User: The target is a bacterial methylated-DNA-[protein]-cysteine S-methyltransferase DNA binding domain-containing protein: MMSKTWLEKYNNSKDPVVKTIDKPWLGFREGSKMLISSPAEIDDYIRKIPAGKTVTVEKLRKDLAIKHGADFTCPLTTGIFLRIVAEKSFEELNKDKIEVAPFWRIIDPGSKLASKLSFGPDFIVQMRKKSV
The starting design is a 65-residue minibinder: MNEEKRKLLKIYLKHNPGQPSPEMLDEILENDAVEVEDIFDELGEMSGDDYEEILEKAEKEAEEN

Folding the sequences together gives this model.
């Protein structure tokens, strides 16, 4: 009944796994390999983006697919996991934690994902202006 | 609660080319970090439909099939 917190979703996720798609999807043929990543893996990736730099979600998906020997990374779970990381990291910032995943470096403030964040996209704009 | 929504979502996926298969949905939902409502949101971004539009389409398709 009760909704899980963002931290609970983060902690309850499974390890990344590669699955085989059973029909053509996103320009990939049946039998192509699809990565379902994890919030923790995406968090780790984001922490490696240097201050003052940005990376697209598409590049993250490509890099993670290559890491796992997959043909692509699932866009559905990537969006879901990115939100989990962003919301959890924002809660950590509110508790004065110094080192959080710098999600503003990957989430475009003009994206639909940014519009769904509980704190709104303006936070991303401001953090990007600070070159942090 | 989620079983009915999961069934409707599978019907939607079965009748909407360009979306993942119902079987792929089951693979995605094996992860406890993923909820059925999250899938509705993400599919809405891909199709331009919101949660309730997707649900209405699934119900209509279930009645027609």
């Amino acid at each position: 009944m009760m909704s899980k917190t963002w931290l609970e979703k983060y902690n309850n996720s499974k390890d990344p796994v590669v699955k085989t798609i059973d029909k053509p999807w996103l320009g990939f043929r049946e039998g192509s390999k699809m990565l379902i990543s994890s919030p923790a893996e995406i968090d780790d990736y984001i922490r490696k983006i240097p201050a003052g730099k940005t990376v697209t979600v598409e590049k993250l998906r490509k890099d993670l697919a290559i890491k796992h020997g997959a043909d692509f990374t699932c866009p559905l779970t990537t969006g879901i996991f990115l939100r989990i990381v962003a919301e959890k990291s924002f809660e950590e910032l509110n508790k004065d934690k110094i080192e959080v995943a710098p999600f503003w470096r990957i989430i475009d403030p003009g994206s639909k994902l940014a519009s769904k964040l509980s704190f709104g996209p303006d936070f991303i704009v401001q953090m990007r202006k600070k070159s942090v | 609660m989620n079983e009915e929504k999961r069934k409707l979502l599978k019907i939607y996926l079965k009748h909407n080319p360009g979306q993942p298969s119902p079987e792929m949905l089951d693979e995605i939902l094996e992860n406890d970090a993923v909820e059925v409502e999250d899938i509705f949101d993400e599919l809405g971004e891909m199709s331009g439909d919101d949660y309730e539009e997707i649900l209405e389409k699934a119900e209509k398709e279930a009645e027609e099939n």
Where do they meet?

Model: The binder's second helix and neighboring loops lie against target I21, W25, M34, T77 and F81, and its third helix covers target L76 and I80. Target lysines, including K9, K14, K19, K23, K112 and K116, surround this largely hydrophobic patch. All structures and effects of mutations here are inferred from computed models, not measured.

User: What does E27->Y do in the binder's second helix?

Model: Predicted binding is about the same, so the starting design remains the running best. E27 forms a salt bridge with target K19, whereas tyrosine rests against target V17, K19 and I36. The added packing may offset the lost charge pair.

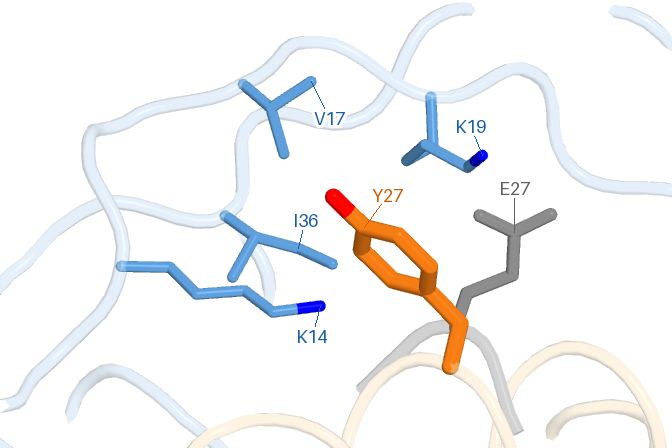
E27->Y near target K14, V17, K19 and I36, with the old side chain gray, the new one orange and target residues blue. These views use one predicted model apiece and draw its polar contacts as dashes; a bond that most other predictions lack is treated as absent in the text.

User: And A33->F + V34->S + L43->W?

Model: This variant is a far poorer predicted binder. Loop residues A33 and V34 originally meet target S13 and F81, and L43, in the third helix, meets target L76. The variant cannot be placed reliably. Crowding by the rings or loss of valine's hydrophobic contact could each be responsible.

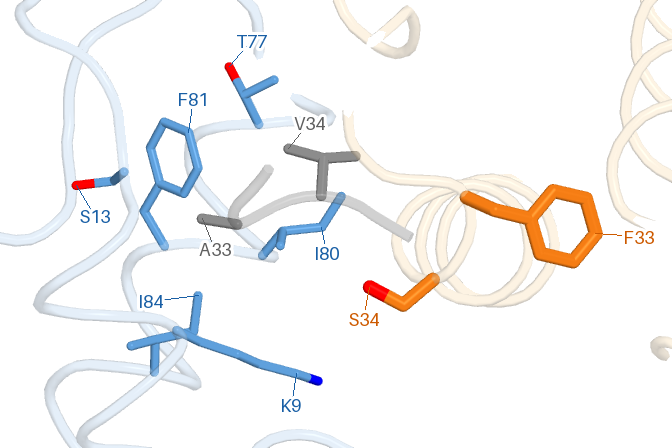
A33->F + V34->S laid onto the earlier design's pose, near target K9, S13, I80 and F81.

User: What about N31->F in the same loop?

Model: It makes a poorer predicted binder. N31 sits against target S13 and K14, while the phenylalanine variant has no dependable pose. A bulky nonpolar ring may suit this polar edge badly.

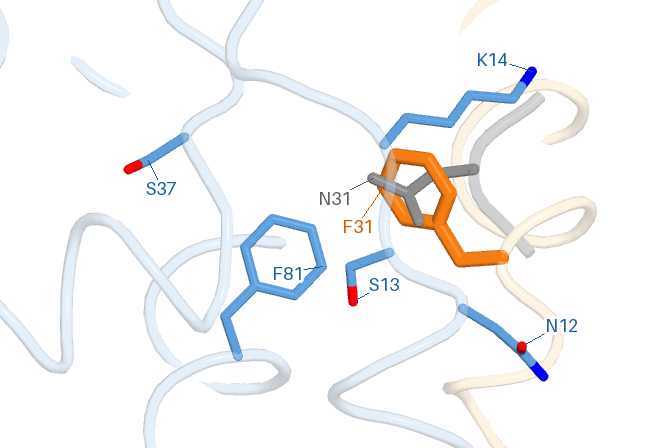
N31->F near target N12, S13 and K14.

User: Next door, D32->P?

Model: The result is a better predicted binder and becomes the running best. D32 makes a backbone hydrogen bond to target K4; proline lies against target K14. Binder N31 gains a hydrogen bond to the K14 backbone, though binder E45 loses its salt bridge to target K116. Proline may stiffen the loop in a useful shape.

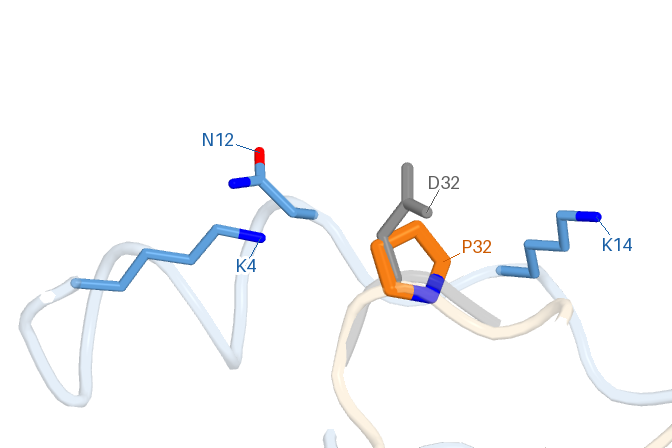
D32->P near target K4, N12 and K14.

User: How does E45->D fare in the third helix?

Model: It is neither a better nor a poorer predicted binder, and is not kept. Aspartate retains the contact with target K112, adds a backbone hydrogen bond there and pairs with target K116, as does binder D41. These additions bring no evident gain.

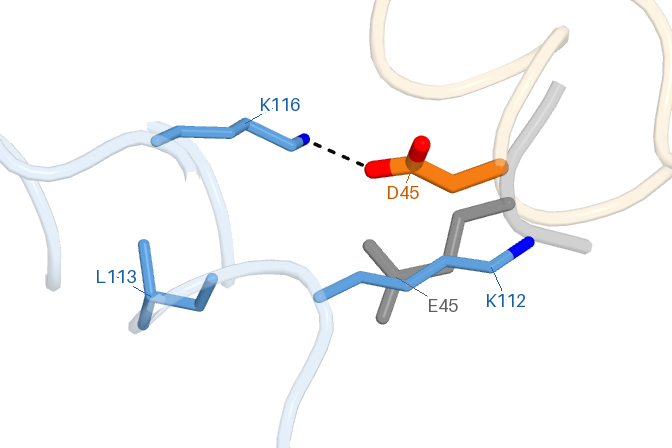
E45->D near target K112, L113 and K116.

User: And K7->R + Q19->E + E61->L?

Model: Together they give a better predicted binder, and all are carried forward. Positions 7 and 61, in the first and last helices, have no lasting target contact before or after. Loop residue 19 keeps its backbone hydrogen bond to target K23, and binder E45 regains target K116. An acid near K23 could help, but no mutation is isolated.

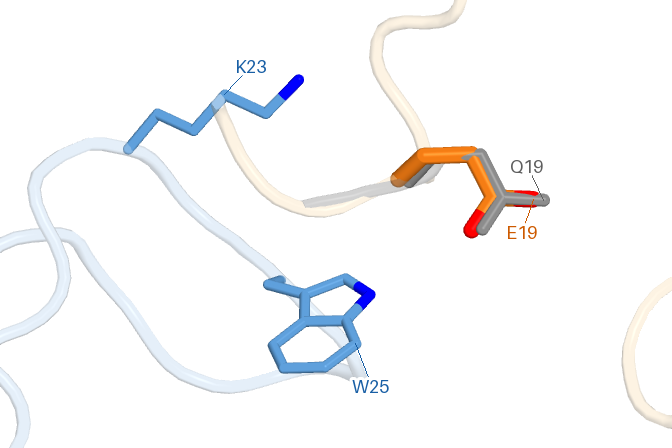
Q19->E near target K23 and W25.

User: What happens with E42->A in the third helix?

Model: The prediction hardly moves, and E42 stays. Glutamate covers target L76, G79 and I80 and pairs with target K116; alanine keeps only L76 and I80. Binder D41 picks up K116, which may compensate.

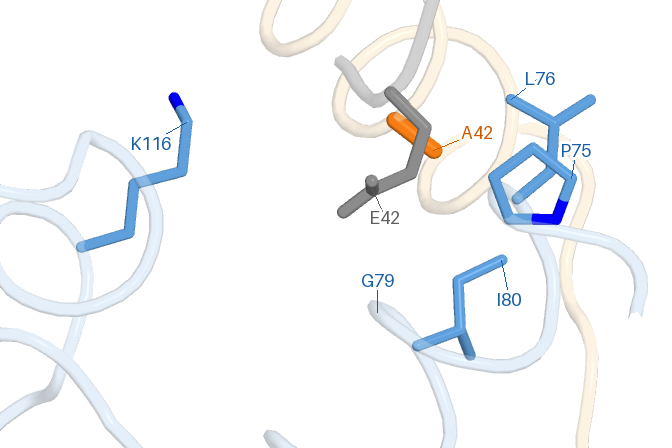
E42->A near target L76, G79, I80 and K116.

User: And E45->D on the current running best?

Model: Predicted binding is again level, so glutamate remains. Both acids touch target K112 and form a salt bridge with target K116, suggesting that either length serves.

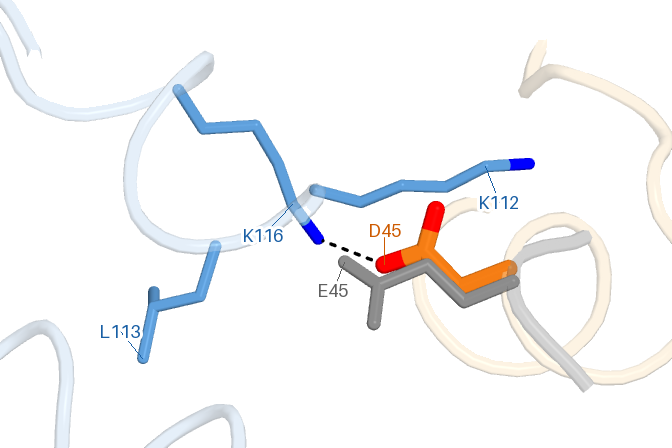
E45->D beside target K112, L113 and K116.

User: What of L25->I in the second helix?

Model: This is a better predicted binder and the new running best. Leucine has no consistent target contact, and isoleucine only grazes target L76. Binder M24, P32 and M46 gain contacts with target W25, N12 and L26, respectively, while binder E27 and N31 lose packing against target K19 and F81. The benefit may come indirectly, from how the helix settles.

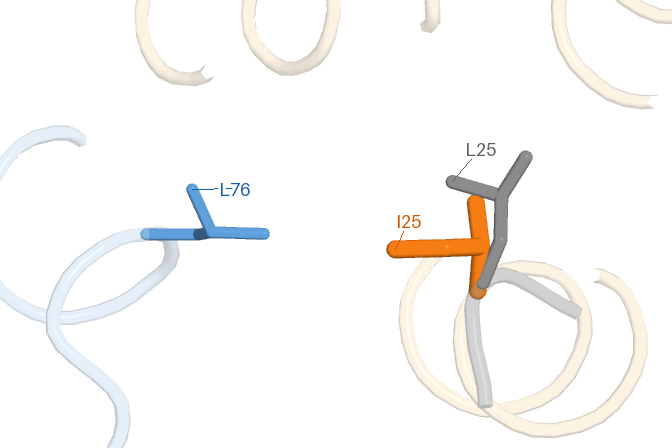
L25->I near target L76.

User: And G18->D, in the loop before that helix?

Model: It leaves predicted binding essentially unchanged and is set aside. Both residues merely brush target W25, so the acid appears to find no partner.

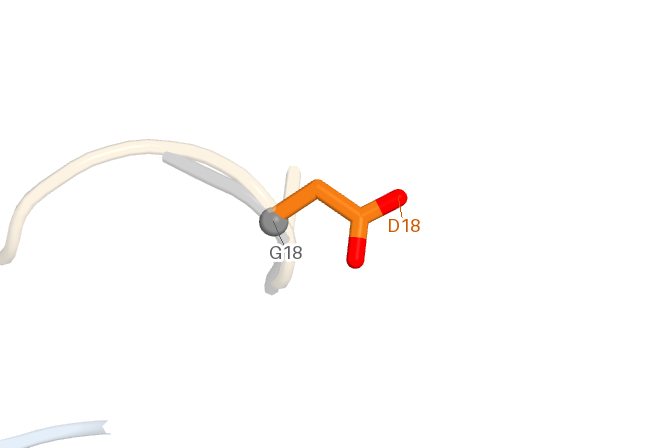
G18->D, with no target residue close enough to draw.

User: D49->E, after the third helix?

Model: The two designs come out about even, and D49 stays. Either acid only skims target K112, so the extra length seems to add nothing.

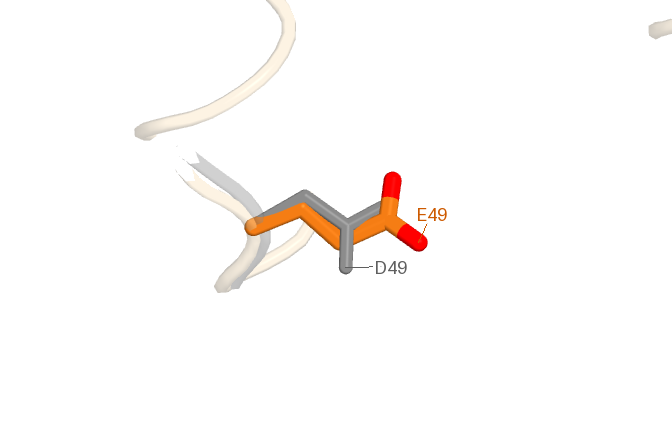
D49->E, with no target residue near enough to show.

User: How about P20->Y + E23->Y + E45->R + D49->M?

Model: That set yields a far poorer predicted binder. Y20 keeps proline's contact with target W25 and adds L76. Y23 removes an acid close to target D22, and M49 drifts from target K112. R45 still touches K112 but cannot pair with target K116, and both backbone hydrogen bonds to target K23 disappear. A positive charge among lysines and a reshaped loop are plausible causes, but they cannot be separated.

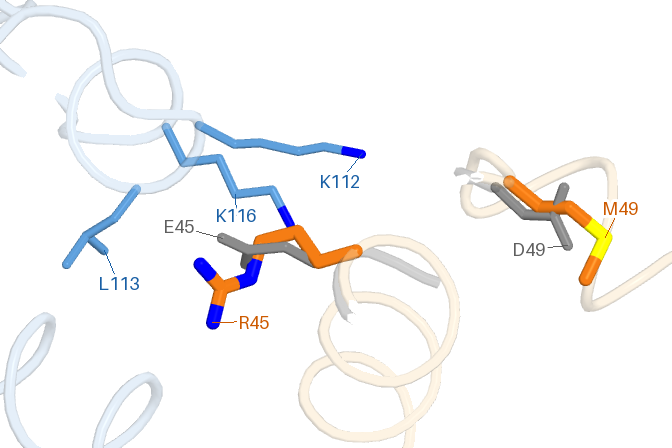
E45->R + D49->M near target K112, L113 and K116.

User: And I28->Y in the second helix?

Model: Tyrosine makes it a poorer predicted binder. I28 rests on target T77, and the ring also reaches target I36, C74 and L76. However, binder M24 loses target I21 and W25, so the larger side chain may be displacing a useful neighbor.

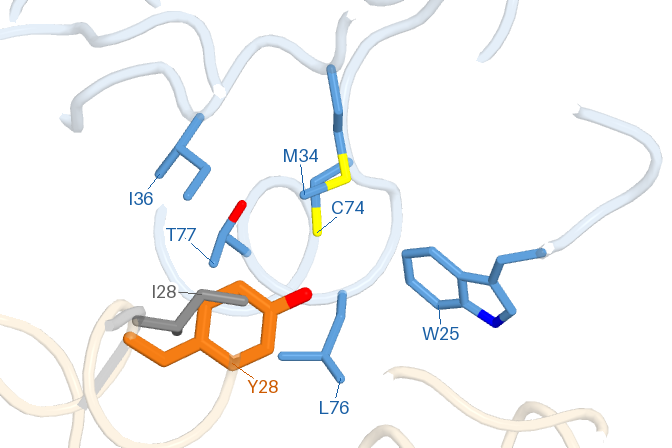
I28->Y among target W25, M34, I36, C74, L76 and T77.

User: What does I39->S do in the third helix?

Model: The variant is a far poorer predicted binder. Both residues make only glancing contact with target I80, yet the binder shifts, and its E30 and E45 lose salt bridges to target K14 and K116. Isoleucine may support the binder's own fold in a way that small, polar serine cannot.

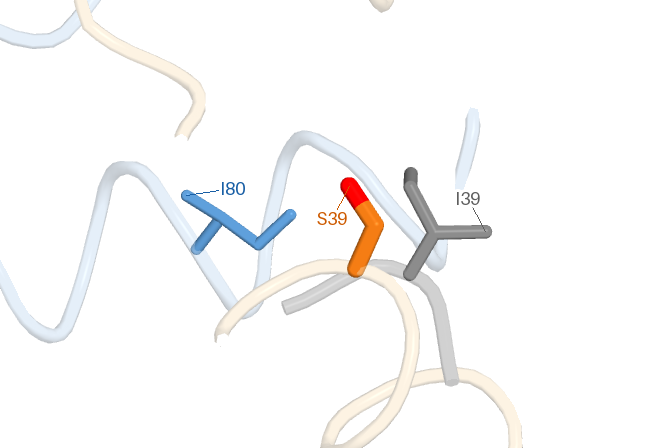
I39->S near target I80.

User: And G18->D + E30->A + E37->D + A62->D?

Model: A better predicted binder emerges, and all four enter the running best. Position 30, in the second helix, trades a salt bridge with target K14 for a faint touch. Position 18 still just brushes target W25, while helical positions 37 and 62 stay off the interface. Binder P32 gains packing on K14, binder E35 pairs with target K9, and binder N31 leaves target S13. G18->D was neutral alone, and the credit cannot be assigned.

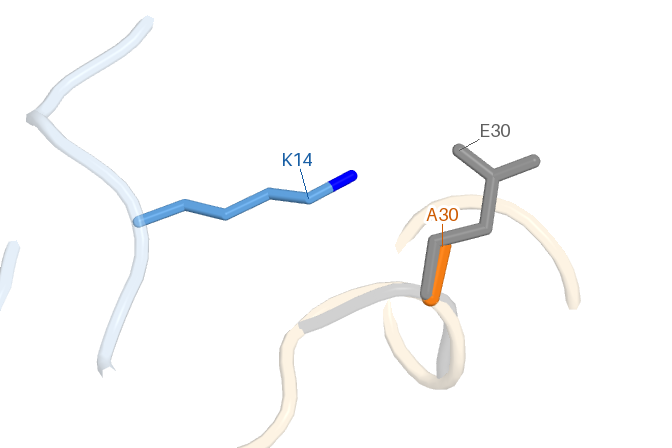
E30->A near target K14.

User: What about E19->W + I28->Q + E42->I + E45->I?

Model: These produce a far poorer predicted binder. W19 keeps the backbone hydrogen bond to target K23, and Q28 touches target I36 as well as T77. The isoleucines preserve the glutamates' packing, with I45 adding target L113 and K116, but both salt bridges to K116 vanish. Binder M24 also loses target W25. Removing both acids may be costly, though so may a polar residue at 28.

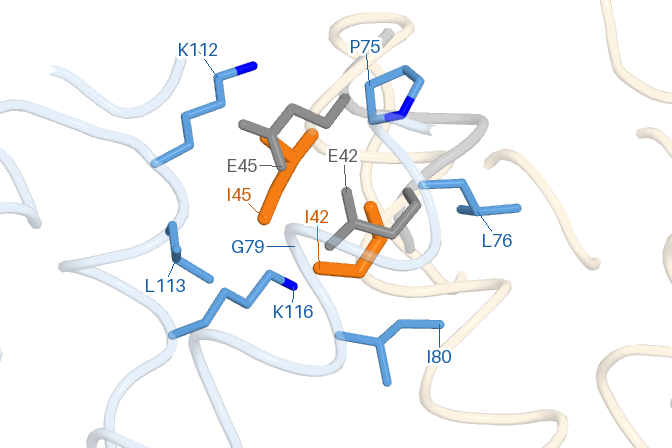
E42->I + E45->I near target L76, G79, I80, K112, L113 and K116.

User: Which design comes out best overall?

Model: The one carrying K7->R + G18->D + Q19->E + L25->I + E30->A + D32->P + E37->D + E61->L + A62->D. It is a far better predicted binder than the start, with a confidently modelled interface.

Its sequence is: MNEEKRRLLKIYLKHNPDEPSPEMIDEILANPAVEVDDIFDELGEMSGDDYEEILEKAEKLDEEN

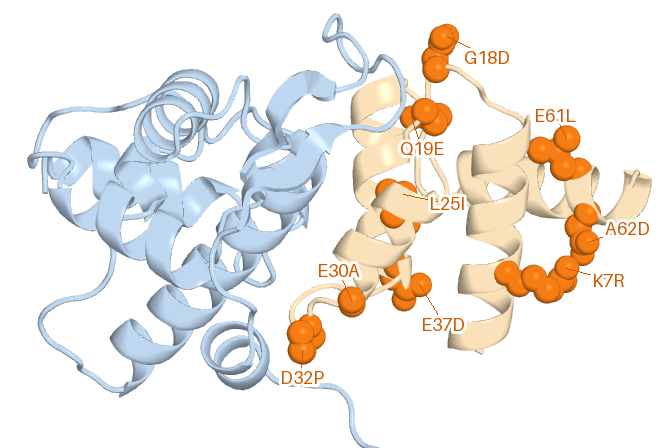
The whole final complex, with the target pale blue, the binder pale orange and side chains that differ from the start as orange spheres.

User: So what does this target want from a binder?

Model: The predictions favor moderately sized hydrophobic side chains at the center. Binder P20, M24 and I28 cover target I21, W25, M34 and T77; binder V34 meets target I80 and F81; and binder L43 and M46 converge on target L76. Isoleucine is favored at binder positions 25 and 39, despite little direct contact.

At the edge, they favor binder N31 and P32 beside target K14, with backbone hydrogen bonds from binder 17 and 19 to target K23. Binder acids face the lysines, E35 at target K9 and E42 and E45 at target K116, although individual salt bridges often appear dispensable.

The changes to avoid are aromatic rings tried at binder 28 and 31 and serine at 39. Bulk at 33 and 43, serine at 34 and loss of the acid at 45 also merit caution, though these appear only in combinations.